# Nanobody design against a Belnapia ABC-type transport auxiliary lipoprotein

The target was an ABC-type transport auxiliary lipoprotein component domain-containing protein from Belnapia, possibly represented here by a single domain. The binder was a 126-residue nanobody, numbered sequentially along its chain rather than by an antibody scheme.

Target sequence: MIDRRMLLAGLVLAGCASAEPELYRMVAVPGAARSGAPGLIELRRVGVPAYLDRSQIIRAVADSRLVTLGARWGEPFSDMLTRVLAEDLMLRLPGTTVFTETGALRGEAGLILETEIQRFEAGPGPAVTLLAQLALRPPGGATRAARVLRFETPLAEPGLPALVQAMSATLGQLADAVAALAAGR

Starting nanobody: QVQLVESGGGLVQAGDSLRLSCAASGRTSSFNFMGWFRQALGKEREFVAVIIWINGFTYYTDSVKGRFTISRDNAKNTVYLQMNSLKPEDTAVYYCARGEVDEGSPVLSVSGYAYWGQGTQVTVSS

Backbone model:
Amino acid sequence: MIDRRMLLAGLVLAGCASAEPELYRMVAVPGAARSGAPGLIELRRVGVPAYLDRSQIIRAVADSRLVTLGARWGEPFSDMLTRVLAEDLMLRLPGTTVFTETGALRGEAGLILETEIQRFEAGPGPAVTLLAQLALRPPGGATRAARVLRFETPLAEPGLPALVQAMSATLGQLADAVAALAAGR
Amino acid sequence: QVQLVESGGGLVQAGDSLRLSCAASGRTSSFNFMGWFRQALGKEREFVAVIIWINGFTYYTDSVKGRFTISRDNAKNTVYLQMNSLKPEDTAVYYCARGEVDEGSPVLSVSGYAYWGQGTQVTVSS
Repeated sequence: MIDRRMLLAGLVLAGCASAEPELYRMVAVPGAARSGAPGLIELRRVGVPAYLDRSQIIRAVADSRLVTLGARWGEPFSDMLTRVLAEDLMLRLPGTTVFTETGALRGEAGLILETEIQRFEAGPGPAVTLLAQLALRPPGGATRAARVLRFETPLAEPGLPALVQAMSATLGQLADAVAALAAGR
Repeated sequence: QVQLVESGGGLVQAGDSLRLSCAASGRTSSFNFMGWFRQALGKEREFVAVIIWINGFTYYTDSVKGRFTISRDNAKNTVYLQMNSLKPEDTAVYYCARGEVDEGSPVLSVSGYAYWGQGTQVTVSS
């Protein structure tokens, strides 16, 4: 009689959920170093459109058709992009600290970076497309520079690892453009 | 090729409003931005406002924020600049401009824009 409660607990544990989805993250990639940027840059949270504001990794299969790929990002997409872009920028801007609004560190930033993603996915062809806007401004001041950017990165091969690697490389191209602006004023 | 034709300029008094129009014709890319620049006598052409085609996002120079509004009518291929609370310092030739998105198109400077209208005069008397 008492052993039935133990058996039910064992059955619950043995009846674990189906296989967990694969988790991916983007990673920072090296790029050309530049000098002349301010010592401290604030990176505002990267804005993303609603169709990218999800945990499922997607691709386009036609101009107006998206599919999920059965895997997930390991963190909210906007938070991941913000963290990886900050890391990419610090790799390109030796002597600059890039901080985000969620960090514990505060300082008087020399520039504020604002980034808005409009498109960032693979497909329909064998490439990742990134379409983004960026703006740099001094704290409390007018926008000093703004850019609209479009990058395409070929997929090295089919599959999620190559897709995620291409997305990381493409975000690195955005970071190259941001670093050039921050260094050139 | 793209052709841009401005209209709506004129002489007004301080505090008045004007609406500039810029009709675009010719083949267009789906990735573009359109803006307004102005040139006062003896000065260089300066950025006023821009609208980004794909998402409608806008930038303004500080001196016009809250007074000027840029907008677009996609069906007419036309960009507008609504200019409210006009000041004598807004007196200039106003130019419509269009740029194509590439790997780092500057939207706040003349160098980002490949196509330009002929200009329309706006004169604001005190």

The site centred on a target strand running from R144 to F151, with the loop residues A142 and T143 just before it and the strand residues Q118, L131, Q133 and A135 nearby. In the starting design, the nanobody's CDR3 lay along that strand, with D102, S105 and V107 making backbone-to-backbone hydrogen bonds to target R150, V148 and A146, respectively. CDR1 and CDR2 covered the adjoining surface.

All structures and outcomes here were computed predictions, and none was confirmed by experiment. Each candidate was built from and compared with the reference, meaning the best design up to that point.

## CDR2 and CDR3 around target V148

The first candidate combined I52F in CDR2 with G104S in CDR3 and ranked far worse than the starting design. I52 had rested against target Q133 and V148, while G104 had only grazed target R147, V148 and L149. The candidate could not be placed reliably on the target, so there were no new contacts to examine. Both replacements added bulk, and either could have been responsible.

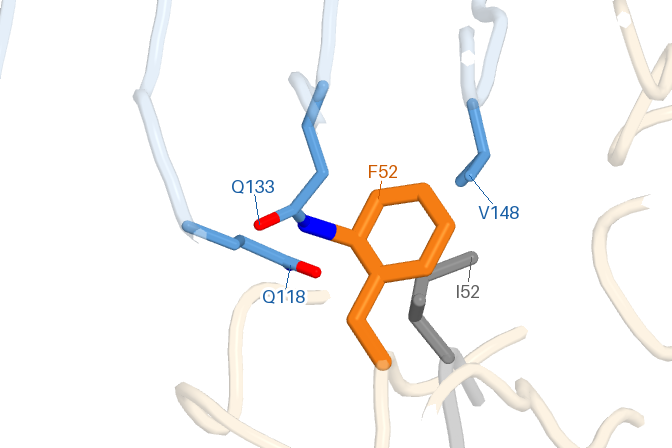
The I52F replacement near target Q118, Q133 and V148, with the old side chain in gray, the new one in orange and target residues in blue. Dashes in these pictures mark polar contacts in a single prediction; the text follows the consensus of the predictions, so the two can differ.

Replacing two CDR3 residues with alanine, V107A and L108A, also ranked far worse. V107 had covered target A146 and V148 alongside its backbone bond to A146, and L108 had lain against target A145 and A146. No dependable complex emerged. Alanine can make the same backbone bond, so the loss of nonpolar surface was a plausible cause.

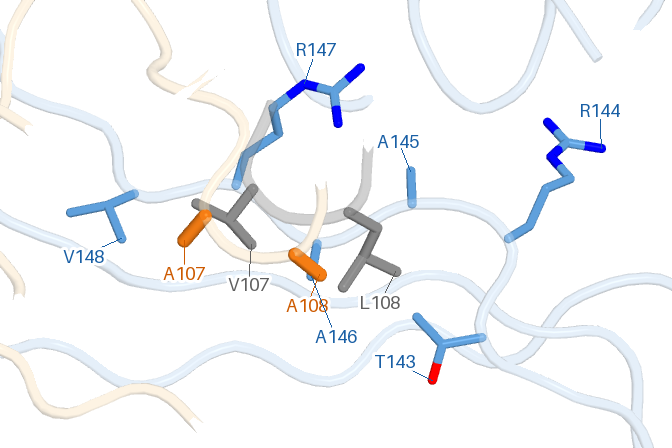
V107A and L108A beside the target stretch from T143 to V148.

V107I with L108V ranked far worse as well. This pair kept both positions aliphatic, lengthening the side chain over target A146 and V148 and shortening the one over target A145 and A146, yet the binding mode became uncertain. Hydrophobic character alone was apparently insufficient, and shape probably mattered at one or both positions.

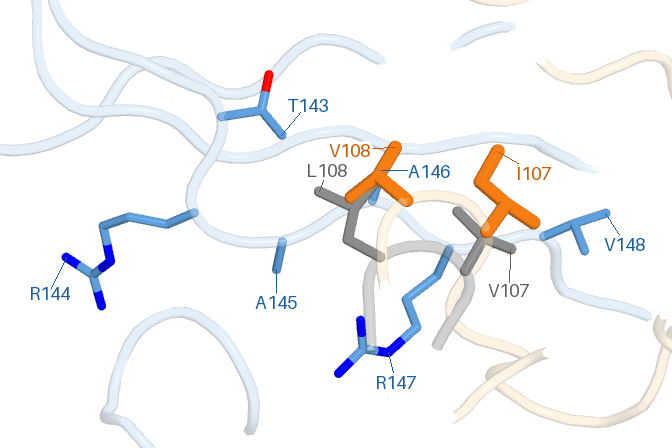
V107I and L108V with target residues T143 through V148.

The single CDR3 replacement V101A ranked better and became the reference. Valine had touched target V148, L149 and R150, whereas alanine reached only V148. Elsewhere, nanobody F33 came into contact with V148 and nanobody I54 lost touch with target L131. The smaller side chain may have let the loops settle differently around V148, an example of how shedding contacts at one position can benefit the interface as a whole.

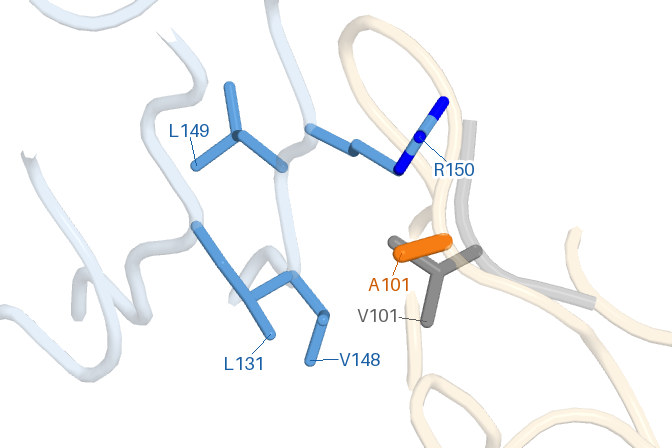
V101A near target L131, V148, L149 and R150.

I52F, now made alone on the V101A reference, ranked far worse. Where isoleucine had fitted against target Q133 and V148, phenylalanine left the nanobody without a well-defined position. This replacement might therefore have been enough to sink the first candidate, leaving the effect of G104S unknown.

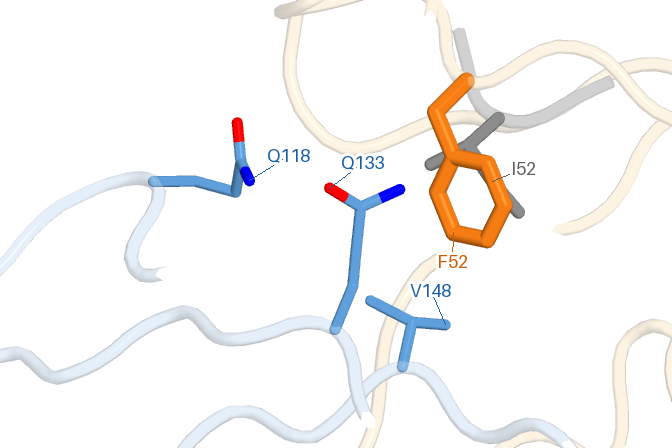
I52F with target Q118, Q133 and V148.

The candidate carrying G104F ranked far worse too. Glycine had sat at the fringe of target R147, V148 and L149, and the phenylalanine version yielded no trustworthy complex. A large nonpolar ring may have crowded the strand or disturbed the bend of CDR3. A lightly engaged position evidently was not free space for any side chain.

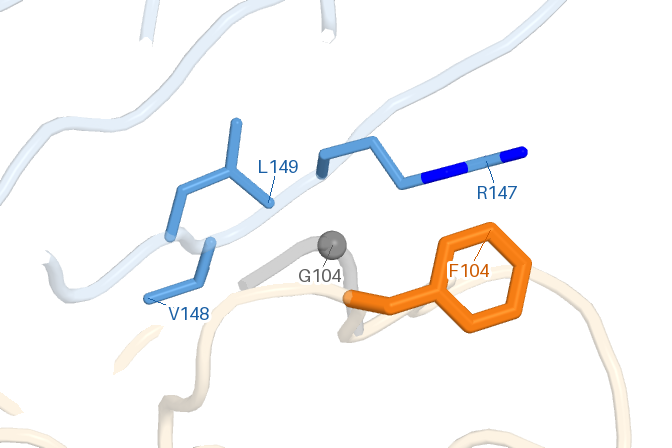
G104F next to target R147, V148 and L149.

Pairing F33Y in CDR1 with L108I in CDR3 gave another candidate that ranked far worse. F33 had met target V148, and L108 had covered target A145 and A146, but the new arrangement could not be determined with confidence. Tyrosine added a hydroxyl near a nonpolar contact and isoleucine moved a branch closer to the backbone. Their effects could not be separated.

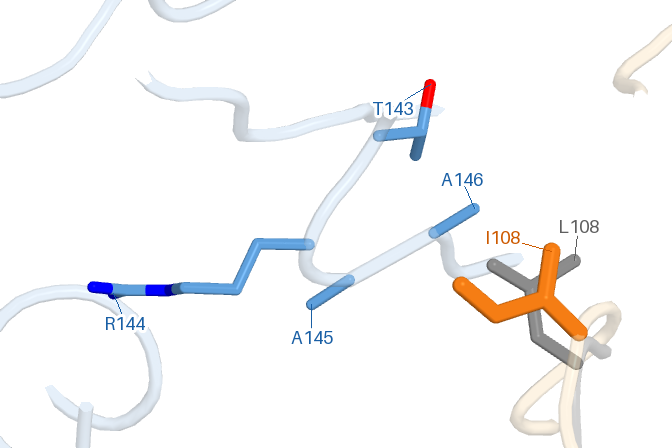
L108I beside target T143, R144, A145 and A146.

## CDR3 along target R147 to F151

S105G with P106D ranked better, and both replacements were carried forward. G105 preserved the backbone bond that serine had made with target V148. D106 stayed against target R147, as proline had, and added a salt bridge to it. Pairing a carboxylate with the arginine was the most visible explanation, although greater backbone freedom from introducing glycine and removing proline may also have contributed.

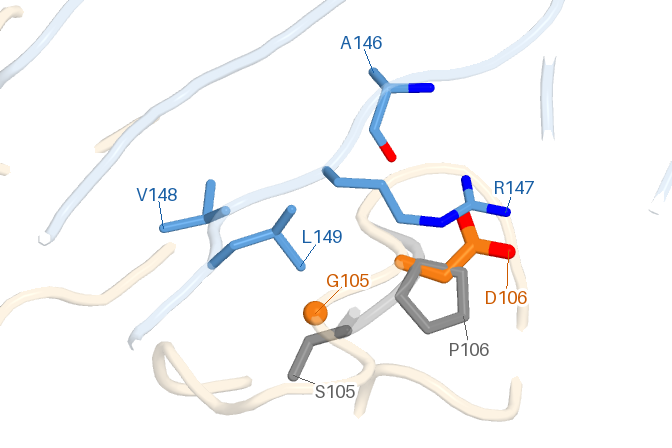
S105G and P106D along target A146, R147, V148 and L149.

E103K and G104D together ranked better again and joined the reference. K103 lay against target F151 just as glutamate had, suggesting that this contact relied on the side chain's aliphatic stem more than its charge. D104 turned a marginal approach to target R147 and L149 into a backbone-mediated hydrogen bond with R147. The pair also moved a negative charge one position along the loop, which may have suited that arginine, but neither replacement was tested alone.

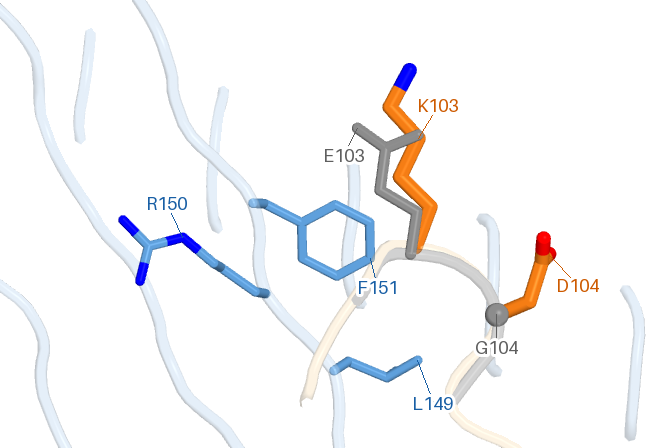
E103K and G104D with target L149, R150 and F151.

The candidate with D102N and D106G ranked far worse. N102 kept the backbone bond to target R150, but G106 lost the salt bridge and only brushed target A146 and R147. Losing the ion pair was the clearest change, consistent with a useful role for D106. Neutralizing D102 so close to an arginine could have added to the cost.

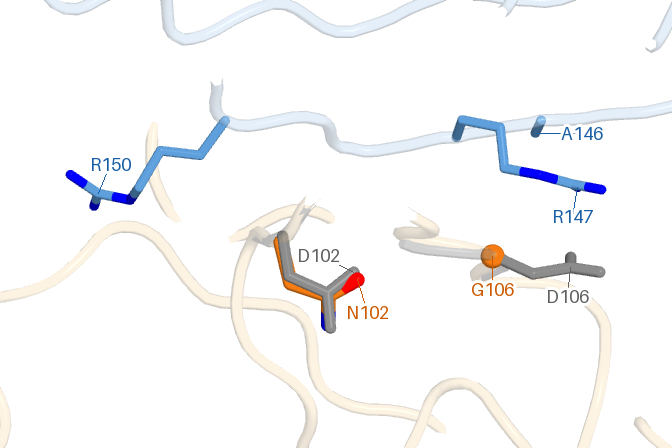
D102N and D106G near target A146, R147 and R150.

## CDR1 and CDR2 beside the strand pairing

Two CDR2 replacements, I52Y and Y59H, ranked worse than the reference. Y52 retained isoleucine's contacts with target Q133 and V148. Y59 by then spanned target A135, T143 and A146, and the smaller histidine no longer reached A135. That reduced coverage may explain part of the decline. Because tyrosine was accommodated at 52 in this background, the I52F results could not be read as a general lack of room for a ring.

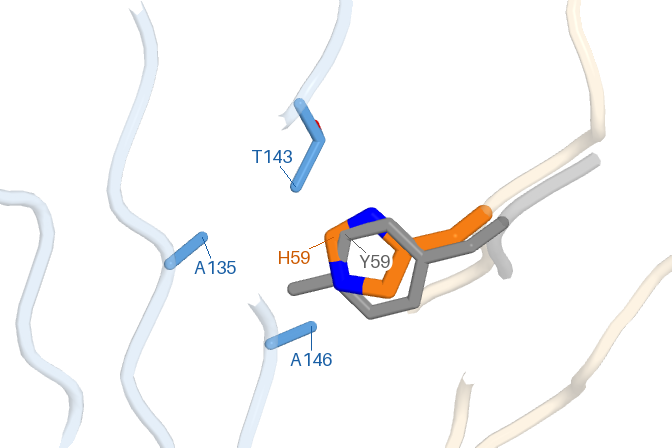
Y59H with target A135, T143 and A146.

F33W with D104E ranked far worse. W33 still touched target V148, while E104 exchanged aspartate's backbone-mediated bond for a salt bridge with target R147 and contact with R147 and L149. However, nanobody I52 lost V148, and the backbone bond to target R150 shifted from D102 to K103. The larger side chains seemed to have displaced the surrounding loops, at a cost the new salt bridge did not repay.

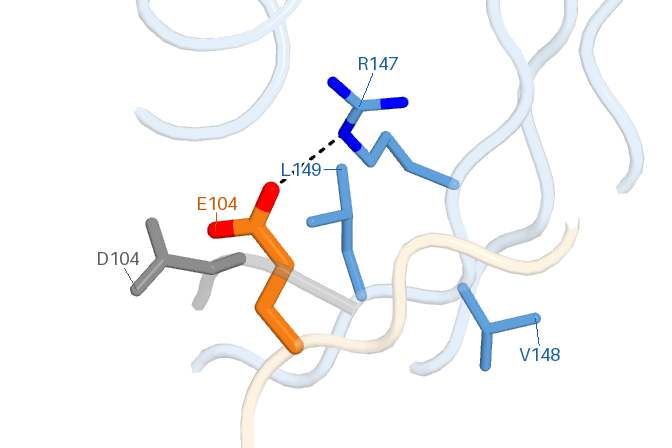
D104E alongside target R147, V148 and L149.

The combination of N55S in CDR2 and D102Y in CDR3 likewise ranked far worse. Serine maintained asparagine's hydrogen bond to target Q133. Tyrosine lost the backbone bond to target R150 and made only glancing contact with it. This pointed toward disrupted strand pairing at 102, without excluding a cost from N55S.

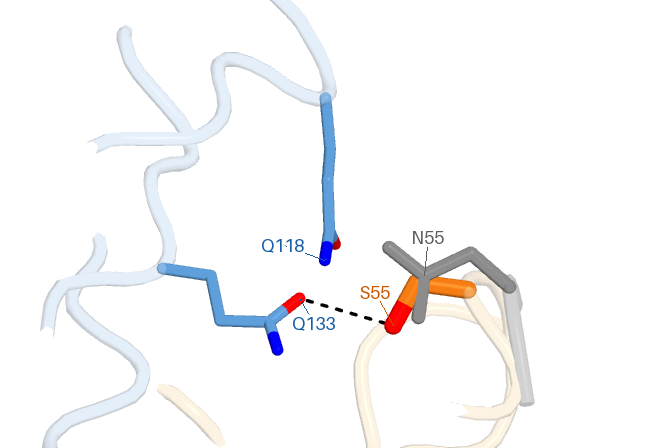
N55S near target Q118 and Q133.

On its own, F33I ranked far worse. Isoleucine still reached target V148, but nanobody D104 lost its hydrogen bond to target R147. A CDR1 replacement had thus altered a CDR3 contact, suggesting that the phenylalanine ring helped hold CDR3 in position as well as meeting the target.

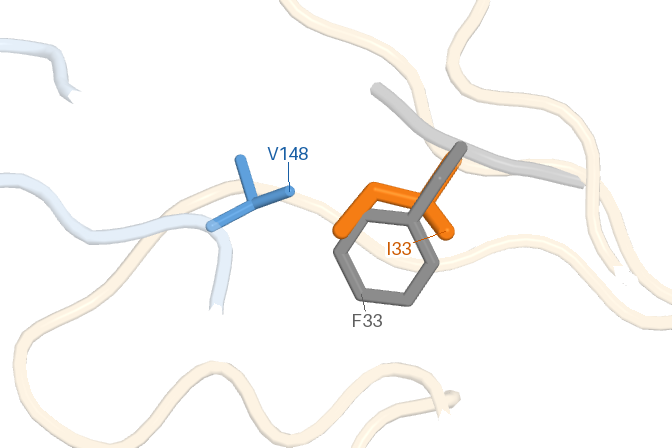
F33I and target V148.

## CDR3 at target A146 and R147

D104V with D106W ranked far worse. The two aspartates had supplied the hydrogen bond and the salt bridge to target R147, and with nonpolar residues in their place no reliable docking arrangement was found. Lost charge complementarity and added bulk were both plausible causes.

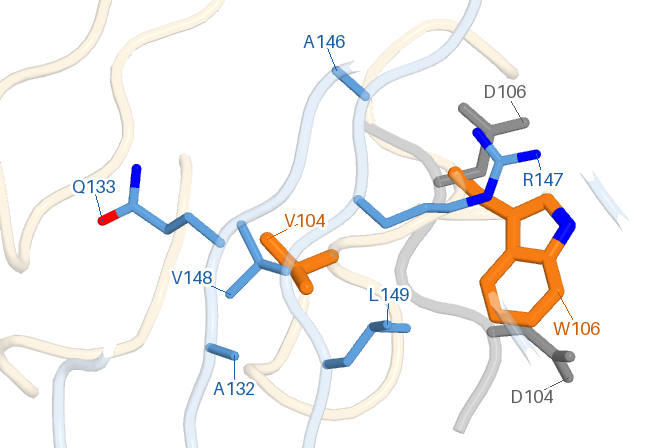
D104V and D106W, laid onto the earlier design's pose, near target Q133 and A146 through L149.

D106L paired with V107L also ranked far worse. L106 remained against target R147 but could not form a salt bridge. L107 touched target A146, R147 and V148 yet lacked valine's backbone bond to A146, and nanobody Y59 lost target T143. The nonpolar contacts apparently did not compensate for the missing polar ones.

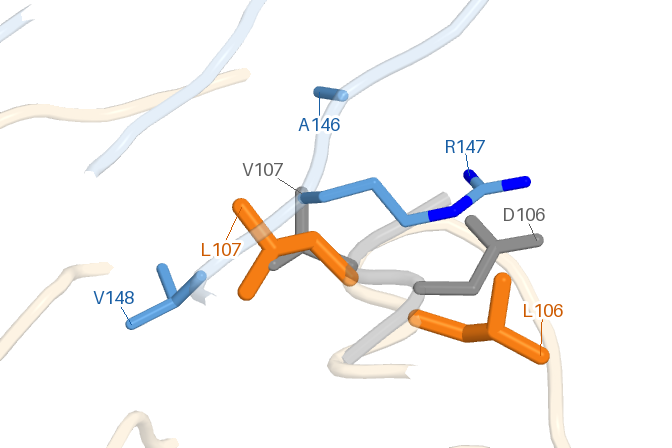
D106L and V107L with target A146, R147 and V148.

## The resulting interface

The best design overall carried V101A, E103K, G104D, S105G and P106D, all in CDR3. It ranked far better than the start, and its interface was predicted with confidence.

Final nanobody: QVQLVESGGGLVQAGDSLRLSCAASGRTSSFNFMGWFRQALGKEREFVAVIIWINGFTYYTDSVKGRFTISRDNAKNTVYLQMNSLKPEDTAVYYCARGEADKDGDVLSVSGYAYWGQGTQVTVSS

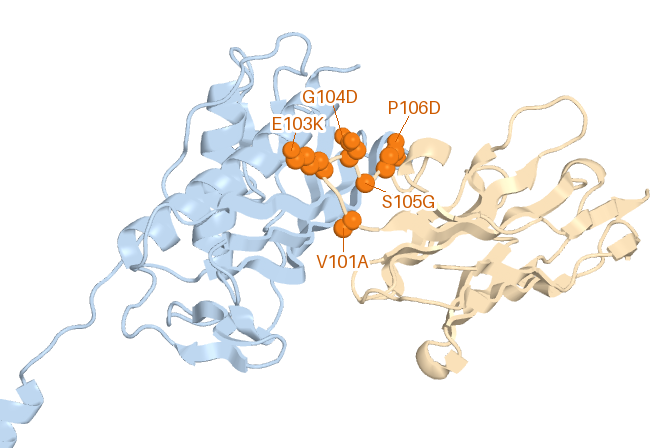
The whole final complex, with the target in pale blue, the nanobody in pale orange and the side chains that differ from the start as orange spheres.

The predictions favored a CDR3 that paired with the target strand through its backbone, with nanobody positions 102, 105 and 107 bonded to target R150, V148 and A146. Within that loop they favored a small alanine at 101, glycine at 105, and aspartates at 104 and 106 facing target R147. Position 103 met target F151 with a long side chain of either charge. The evidence for 101 came from a single replacement, while that for 103 to 106 rested mainly on pairs.

Around this pairing, the preferred nanobody kept F33 and I52 against target V148, V107 and L108 over the target's A145 and A146 patch, and Y59 across target A135, T143 and A146. N55 provided a hydrogen bond to target Q133, and the unvaried F31 and I54 covered target L131 and Q118. The predictions argued against phenylalanine at 52 or 104, isoleucine at 33, and combinations that removed the acid at 106, reshaped 107 and 108, or disturbed the backbone bonds to the strand.